A single tryptophan, the only one in its chain, lay among the β-strands that formed most of the binding site on S-adenosylmethionine decarboxylase from a Candidatus Woesearchaeota archaeon. The binder was a three-helix miniprotein of 75 residues.

Target sequence: MQGAYLIGHVETKDKKLLKSASSIRAAICKVCGVMGFRIVGEKCYTFDAPPGVTYCFILSQSHFIIHTWPEESKIFFDLFTCGEEVNAERLIETISKEFKGKVGKIRRIGYK

Starting binder sequence: GEEEEIEIDEEFLERNKRFAELLFKLVDVKEEDVAKLGLIGARIMLALSSPDVNPEELEKLKAEFREAAKKVFEN

Here is the predicted structure of the unmutated complex.
């Protein structure tokens, strides 16, 4: 089984987005549409103090997790895939657009 | 805090288990900091899959994630 684990972060000043589970969901649904990922399950938790959202998506062949820290203007995302390679450049471009921010460093590890 | 819950099935739990098993293997080989961050993520997924979500556990895991992220992105 081939796969990869990617993790990165986004800096964005849209604090309303970072505090809203529904807005995070809407953004990830668009990212998944562009990337061809199918969402088959999801769980989320909204933190109160300090505010933030953790949103977990189960995809047909992967997992996608979003963590936000509004007080840092920062989102962390990670993507675990079991199978096909992910076009990292397309992922970065789409995430930057939908979260209205700049993707910082990406780290990845491959596995078989 | 507020919890939002969606239907959980055996496939969801099985995929999280496989993910964690692969990351445990990778911690021994290379990219230890990245793999450890992924394992914290897997623990968060498991905590969210519990019928009774524990807010204190989630807050601790989120803090662990943030601390581990410093080693990955700030070194």
């Amino acid at each position: 089984m081939q796969g990869a684990y990617l993790i990165g972060h986004v800096e964005t000043k849209d604090k309303k987005l970072l505090k809203s589970a529904s807005s995070i969901r809407a953004a990830i649904c668009k990212v998944c549409g562009v990337m061809g990922f199918r969402i088959v399950g999801e769980k989320c938790y909204t933190f109160d103090a300090p505010p933030g959202v953790t949103y977990c998506f189960i995809l047909s062949q992967s997992h996608f997790i979003i963590h936000t820290w509004p007080e840092e203007s920062k989102i962390f995302f990670d993507l675990f895939t079991c199978g096909e390679e992910v076009n990292a450049e397309r992922l970065i471009e789409t995430i930057s657009k939908e979260f209205k921010g700049k993707v910082g460093k990406i780290r990845r590890i491959g596995y078989k | 805090g507020e919890e939002e819950e969606i239907e959980i099935d055996e496939e969801f739990l099985e995929r999280n288990k496989r993910f964690a098993e692969l990351l445990f293997k990778l911690v021994d080989v290379k990219e230890e900091d990245v793999a450890k961050l992924g394992l914290i993520g897997a623990r968060i997924m498991l905590a969210l899959s519990s019928p009774d979500v524990n807010p204190e556990e989630l807050e601790k895991l989120k803090a662990e994630f943030r601390e581990a992220a410093k080693k990955v992105f700030e070194n």

All structures and outcomes described here came from computation, and no affinity was measured. Each variant was built on and compared with the incumbent, the best design up to that point. Substitutions always refer to the binder.

## Variant 1

In L58Y/R66K, both sites lay in helix 3. Leu58 had rested on target Tyr45 and Phe47, while Arg66 had met target Trp69 and Phe76 and formed a salt bridge with Glu72. Where these substitutions were made, predicted affinity fell steeply. No reliable bound arrangement emerged, so neither the bulkier ring nor the loss of the guanidinium group could be singled out.

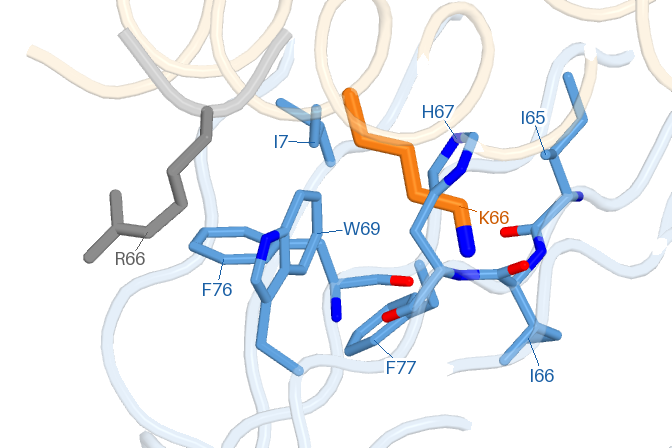
R66K, with the variant laid onto the earlier pose, shows the old side chain in gray, the new one in orange and target residues, including His67, Trp69 and Phe76, in blue. Here and below, any dashes link polar atoms that lie close in one sampled model; the description keeps to bonds found in a majority of the models.

## Variant 2

F19L/S49F/E59K changed one position in each helix. Phe19 had touched target Tyr5, His63 and Phe80, Ser49 had lacked a stable partner, and Glu59 had lain against target Phe47. Given these substitutions, the binder was expected to bind better, and the variant became the incumbent.

In a shifted pose, Phe49 covered target Glu42, Lys43, Cys56 and Ile58. Leu19 kept only target Phe80, and Lys59 hydrogen-bonded to the backbone of target Ala49. The surface newly buried by the phenyl ring plausibly contributed, although its effect was not isolated.

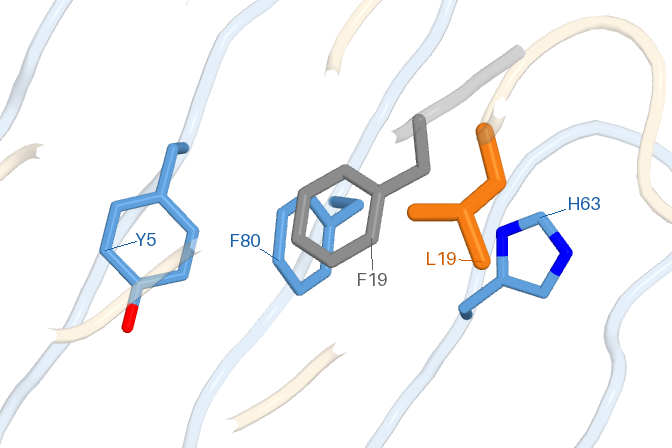
F19L is shown with target Tyr5, His63 and Phe80.

## Variant 3

A35M/K59R/R66K replaced Ala35, which had grazed target Ile109, the hydrogen-bonding Lys59, and Arg66, the partner of target Trp69, Glu72 and Phe76. The binder bearing them was predicted to engage the target less tightly than the incumbent.

Met35 found no lasting partner, and Arg59 exchanged the backbone hydrogen bond for contact with target Phe47. Lys66 kept the salt bridge but lost target Phe76, suggesting that charge alone might not replace arginine's broad, flat tip.

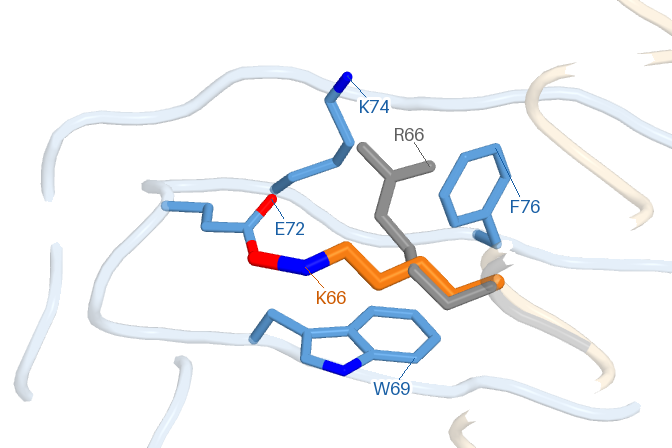
R66K is shown with target Trp69, Glu72, Lys74 and Phe76.

## Variant 4

L48Y/A69I/V72H enlarged three side chains. Leu48 had contacted target Lys43 and Cys44, Ala69 target Phe76, and Val72 target Arg107. Once these were adopted, the binder was modelled as binding far more loosely. The complex could not be placed with confidence, leaving crowding as a possible but unverified cause.

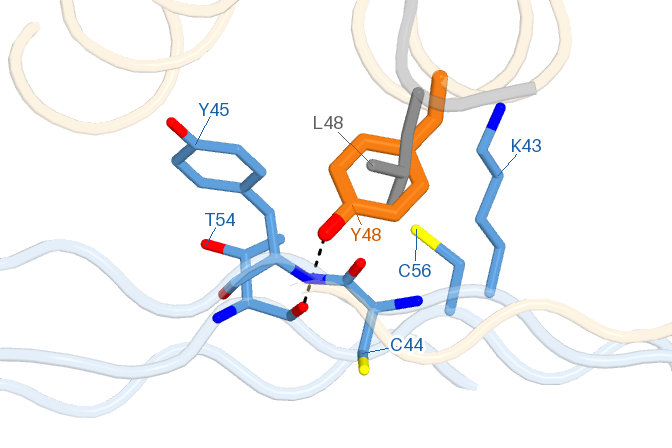
L48Y is shown near target Lys43, Cys44, Tyr45, Thr54 and Cys56.

## Variant 5

R18S/L26M/A69S altered Arg18 and Leu26, neither in steady contact with the target, and Ala69, which lay against target Phe76. When they were introduced, predicted binding was essentially unchanged, and the incumbent stayed. Ser18 remained unengaged, Met26 reached target Tyr111, and Ser69 still touched target Phe76, probably because serine is nearly as small as alanine.

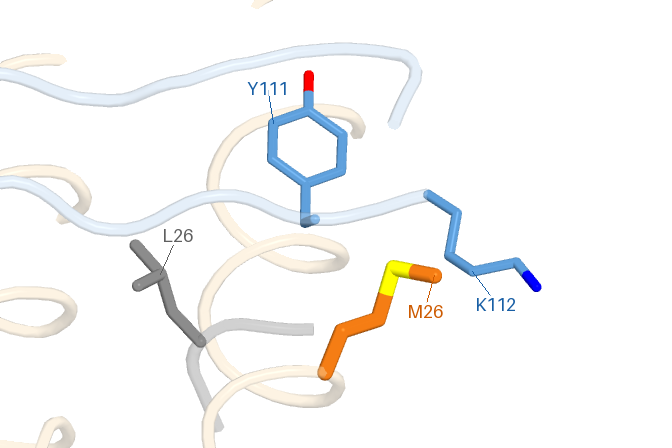
L26M is shown with target Tyr111 and Lys112, with the old binder laid onto the new pose.

## Variant 6

R15M/L58F replaced Arg15, by then without a consistent target contact, and Leu58, the neighbor of target Tyr45 and Phe47. With this pair, computed affinity declined.

Met15 reached target Ile58, Ser62, His63 and Phe80, and Phe58 added target Thr54. However, binder Pro55 left target Tyr45, and binder Gly38 lost its backbone hydrogen bond to target Tyr5. The new contacts may have come at the expense of the surrounding fit.

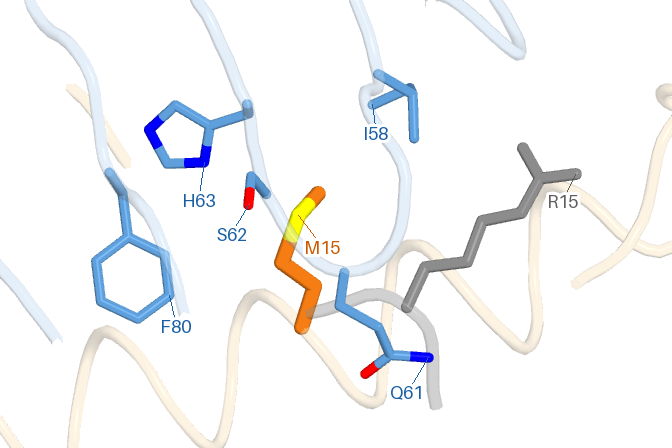
R15M is shown with target Ile58, Ser62, His63 and Phe80, with the old binder laid onto the new pose.

## Variant 7

In K25F/K62R, Lys25 of helix 1 had made no persistent contact. Lys62 of helix 3 had lain against target Phe47 and Trp69 and hydrogen-bonded to the Thr68 backbone. Given both substitutions, the binder was predicted to bind better, and they were carried forward.

The pose moved, and Phe25 settled against target Met1, Gly3, Tyr5, Phe80, Ile109 and Gly110. Arg62 kept the lysine's contacts and added hydrogen bonds to the backbone of target Pro50 and Pro51. Both looked well matched, with a ring on a largely nonpolar patch and a branched hydrogen-bond donor facing carbonyls.

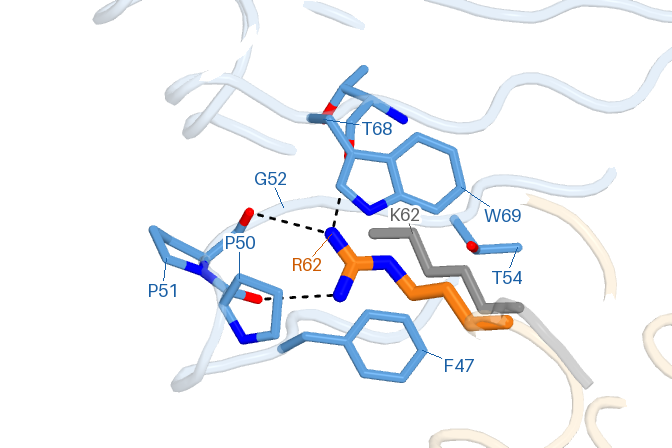
K62R is shown with target Phe47, Pro50, Pro51, Thr68 and Trp69.

## Variant 8

L22H/L48W/N75W replaced Leu22, which had touched target Tyr5, His63 and Phe80, Leu48, on target Lys43, Cys44 and Cys56, and the terminal Asn75, which had brushed target Lys105. This binder was predicted to engage the target much less tightly than the incumbent.

His22 retained only target Phe80. Trp48 spread onto target Tyr45 and Thr54, and Trp75 met target Trp69 and Lys74, but helix 1 lost contacts with target Gly41, Ile58 and Ser62. The polar histidine or the bulky indoles may have unseated that helix.

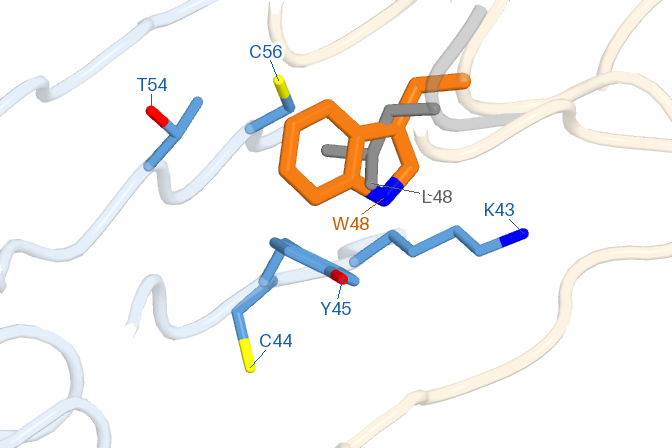
L48W is shown with target Lys43, Cys44, Tyr45, Thr54 and Cys56.

## Variant 9

In R18Q/L48I, Arg18 had hydrogen-bonded to the backbone of target Ser60 and touched Gln61 and Ser62. Leu48 had rested on target Lys43, Cys44 and Cys56. Once the pair was adopted, the binder was modelled as binding more tightly, and it became the incumbent.

Gln18 hydrogen-bonded to the backbone of target Leu59, Ser62 and His63, and to the His63 side chain. An amide both donates and accepts hydrogen bonds, which probably suited this turn. Ile48 added target Tyr45 without extra bulk and may have shared the credit.

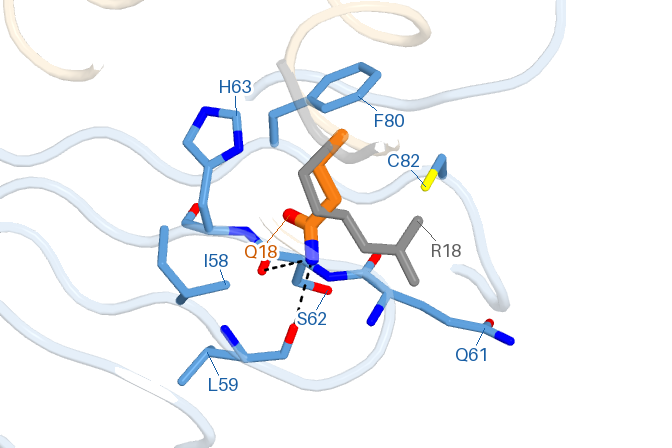
R18Q is shown with target Leu59, Gln61, Ser62 and His63.

## Variant 10

P55K/A69R put positive charges into helix 3, where Pro55 had touched target Tyr45 and Ala69 target Phe76. When they were introduced, predicted binding was weakened.

Lys55 only skimmed the tyrosine, while Arg69 gained target Trp69 and a salt bridge with Glu72. Elsewhere, binder Asp33 lost its salt bridge with target Arg107, and binder Glu10 and Glu11 left target Val40. The long side chains may have nudged the binder out of position.

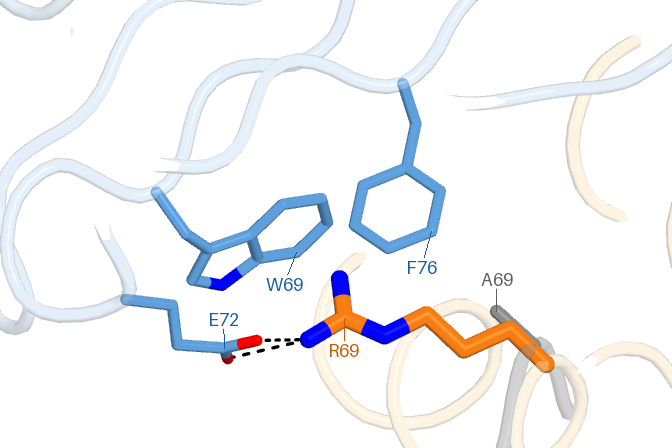
A69R is shown with target Trp69, Glu72 and Phe76.

## Variant 11

V34I/P55K/A69R combined the same pair with a substitution at Val34, which had contacted target Tyr5 and Arg107 from helix 2. Here, computed affinity fell below the incumbent's. Ile34 extended to target Ile109, and Arg69 again paired with target Glu72, but helix 1 withdrew from target Val40 and Gly41. The added methyl group apparently did not offset the other changes.

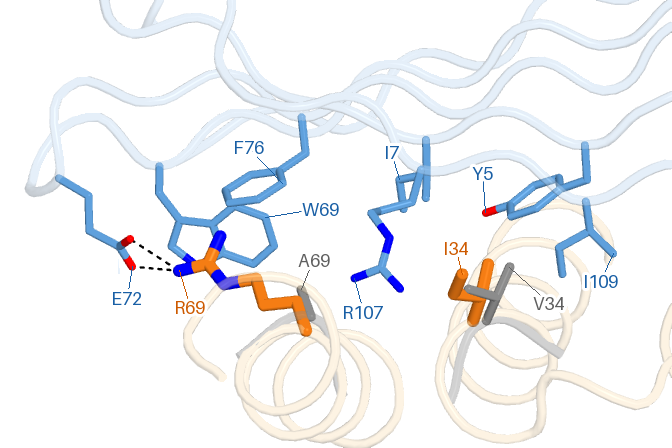
V34I and A69R are shown with target Tyr5, Arg107, Ile109, Glu72 and Phe76.

## Variant 12

G41S/F65L replaced Gly41, in marginal contact with target Ile65, and Phe65, which had spanned target Ile7, His67, Trp69 and Phe76. Given these substitutions, the binder was expected to bind worse. Ser41 hydrogen-bonded to target Asp78, but Leu65 no longer reached target Ile7. Leucine may have underfilled this aromatic cluster, or serine may have intruded where glycine left room.

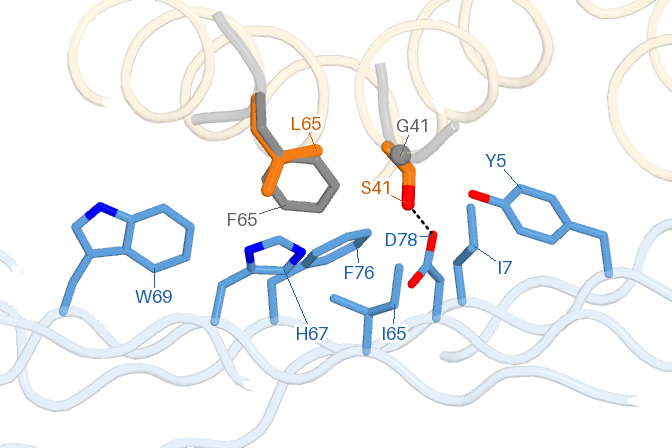
F65L and G41S are shown with target Ile7, Ile65, His67, Trp69, Phe76 and Asp78.

## Variant 13

In L22A/P55K, Leu22 had lain on target His63 and Phe80, and Pro55 on target Tyr45. The binder bearing both was predicted to engage the target less tightly than the incumbent. Lys55 kept the tyrosine, whereas Ala22 lost the histidine, and the contacts with target Val40 and Gly41 disappeared. Alanine was perhaps too short to support helix 1, although P55K had also accompanied earlier declines.

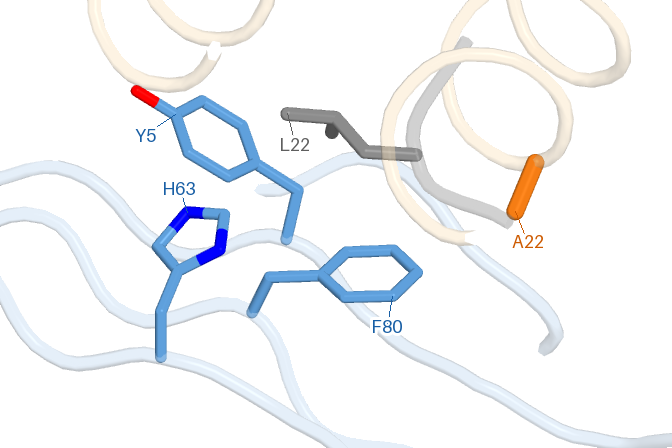
L22A is shown with target Tyr5, His63 and Phe80.

## Variant 14

P55M/A69S revisited Pro55 and Ala69, the neighbors of target Tyr45 and Phe76, respectively. Once it was adopted, the binder was modelled as binding much as before, and the incumbent was retained. Met55 still rested on the tyrosine, and Ser69 lightly touched the phenylalanine. Proline thus seemed dispensable, and a small residue at position 69 was again tolerated.

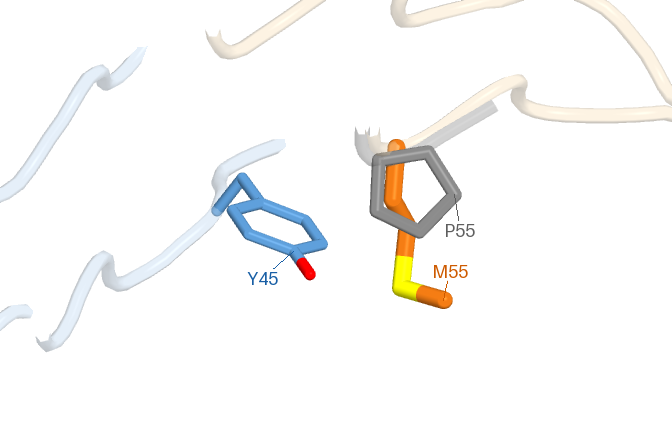
P55M is shown with target Tyr45.

## Variant 15

R15K/F73Y altered Arg15, then against target Ile58, and Phe73. The latter had nestled among target Ile7, Gly8, His9, Phe76, Lys105, Ile106 and Arg107. When the pair was introduced, predicted binding was greatly weakened.

Lys15 preserved its contact. Tyr73 hydrogen-bonded to the backbone of target Ile7 and Lys105 but no longer packed against Ile7, Gly8, Ile106 or Arg107. The pocket probably could not take the hydroxyl without displacing the ring.

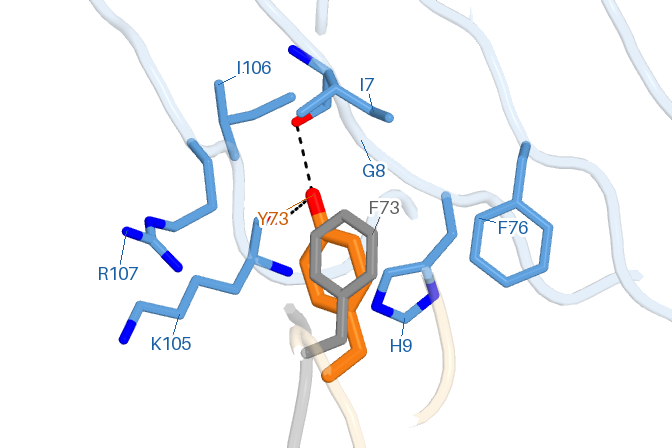
F73Y is shown with target Ile7, Gly8, His9, Phe76 and Lys105 through Arg107.

## Variant 16

V53K/L58T made two hydrophobic positions polar. Val53, in the loop before helix 3, had touched target Tyr45, and Leu58 both Tyr45 and Phe47. Where these substitutions were made, computed affinity dropped sharply.

Lys53 scarcely met the tyrosine, and binder Arg62 lost its hydrogen bond to target Pro50. Thr58 kept both aromatic neighbors but presumably offered them less nonpolar surface.

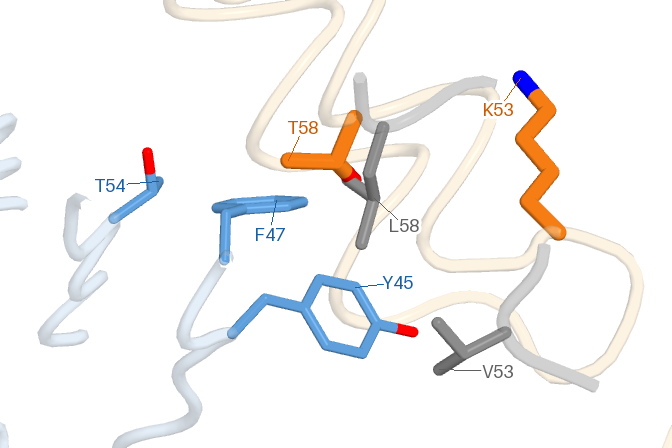
L58T and V53K are shown with target Tyr45, Phe47 and Thr54.

## Variant 17

F24E/F25Y changed adjacent rings in helix 1. Phe24 had touched target Met1, and Phe25 target Gly3, Ala4, Tyr5, Phe80 and Ile109. Given this pair, the binder was expected to bind far worse. The pose changed, and neither new residue held a stable contact. The carboxylate, the hydroxyl or both may have been too costly to bury on this patch.

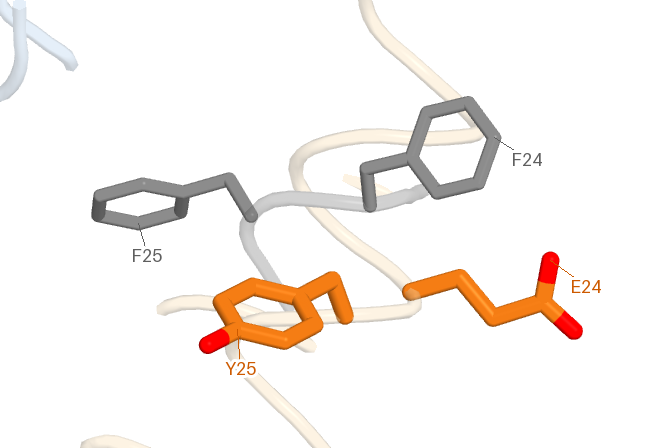
F25Y and F24E are shown with the old binder laid onto the new pose and no target residue near enough to be drawn.

## Variant 18

F25S/I48Y removed the Phe25 ring from the patch around target Tyr5 and Phe80 and enlarged Ile48, which had covered target Lys43, Cys44, Tyr45 and Cys56. The resulting binder was predicted to engage the target far less tightly than the incumbent.

The binder shifted, Ser25 was left without a partner, and Tyr48 added target Thr54. Loss of the hydrophobic anchor and crowding at position 48 were both plausible causes.

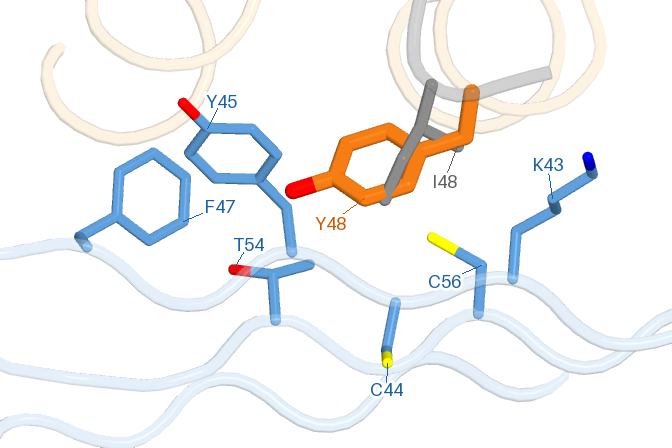
I48Y is shown with target Lys43, Cys44, Tyr45, Thr54 and Cys56.

## Variant 19

L22A/V29M/A69R replaced Leu22, on target His63 and Phe80, the loop residue Val29, on target Ile109, and Ala69, on target Phe76. Once these were adopted, the binder was modelled as binding more loosely.

Met29 gained target Tyr5 and Arg69 bridged to target Glu72, but Ala22 lost target His63, and helix 1 again left target Val40 and Gly41. As before, local gains seemed not to compensate for a disturbed fit.

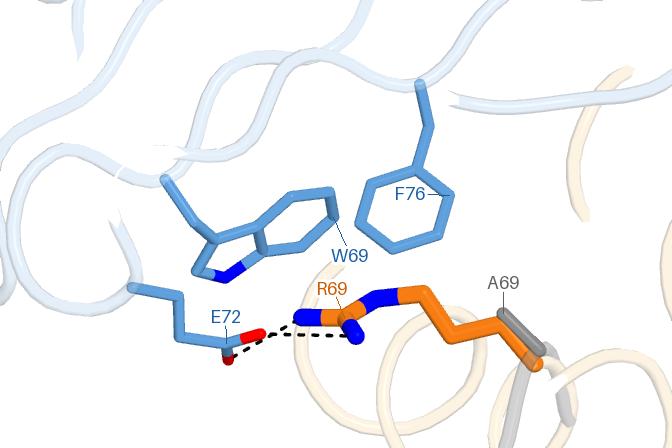
A69R is shown with target Trp69, Glu72 and Phe76.

## Overall design and interface requirements

The best design was variant 9, which had accumulated R18Q/F19L/K25F/L48I/S49F/E59K/K62R. Its interface was modelled with confidence, and its predicted binding was far better than that of the starting binder.

Final binder sequence: GEEEEIEIDEEFLERNKQLAELLFFLVDVKEEDVAKLGLIGARIMLAIFSPDVNPEELKKLRAEFREAAKKVFEN

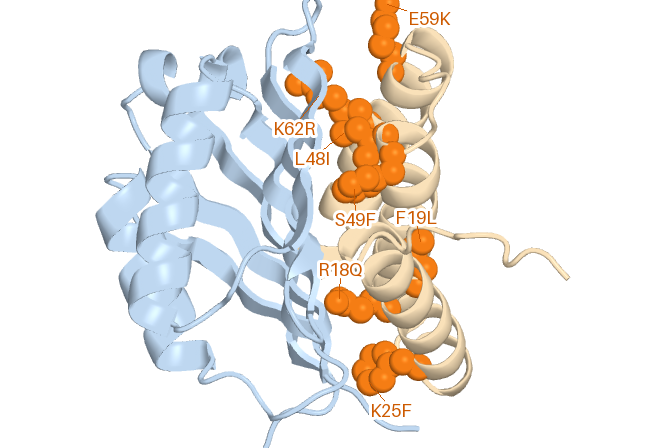
The whole final complex is shown with the target in pale blue, the binder in pale orange and side chains that differ from the start as orange spheres.

Because substitutions were always tested in groups, the preferences at individual positions remained inferences. The predictions favored phenylalanines spread across the target's sheet: binder Phe25 by target Tyr5 and Phe80, Phe49 by target Cys56 and Ile58, Phe65 by target His67 and Trp69, and Phe73 in the pocket lined by target Ile7 and Phe76. Between them, medium aliphatic side chains were favored, with leucine at binder positions 22 and 58 and isoleucine at 48. Binder position 69 suited alanine or serine.

The favored polar groups were binder Gln18 at the target turn from Leu59 to His63, Arg62 against the backbone of target Pro50, Pro51 and Thr68, and Arg66 paired with target Glu72.

The predictions disfavored variants with tyrosine at binder position 25 or 73, large rings at 48 or 58, long or branched residues at 69, or lysine at 55 or 66. They also disfavored those with smaller or more polar replacements at 22, 25, 53, 58 or 65. An added salt bridge or contact often came with losses elsewhere, so the predictions favored side chains that filled their sites while leaving all three helices seated.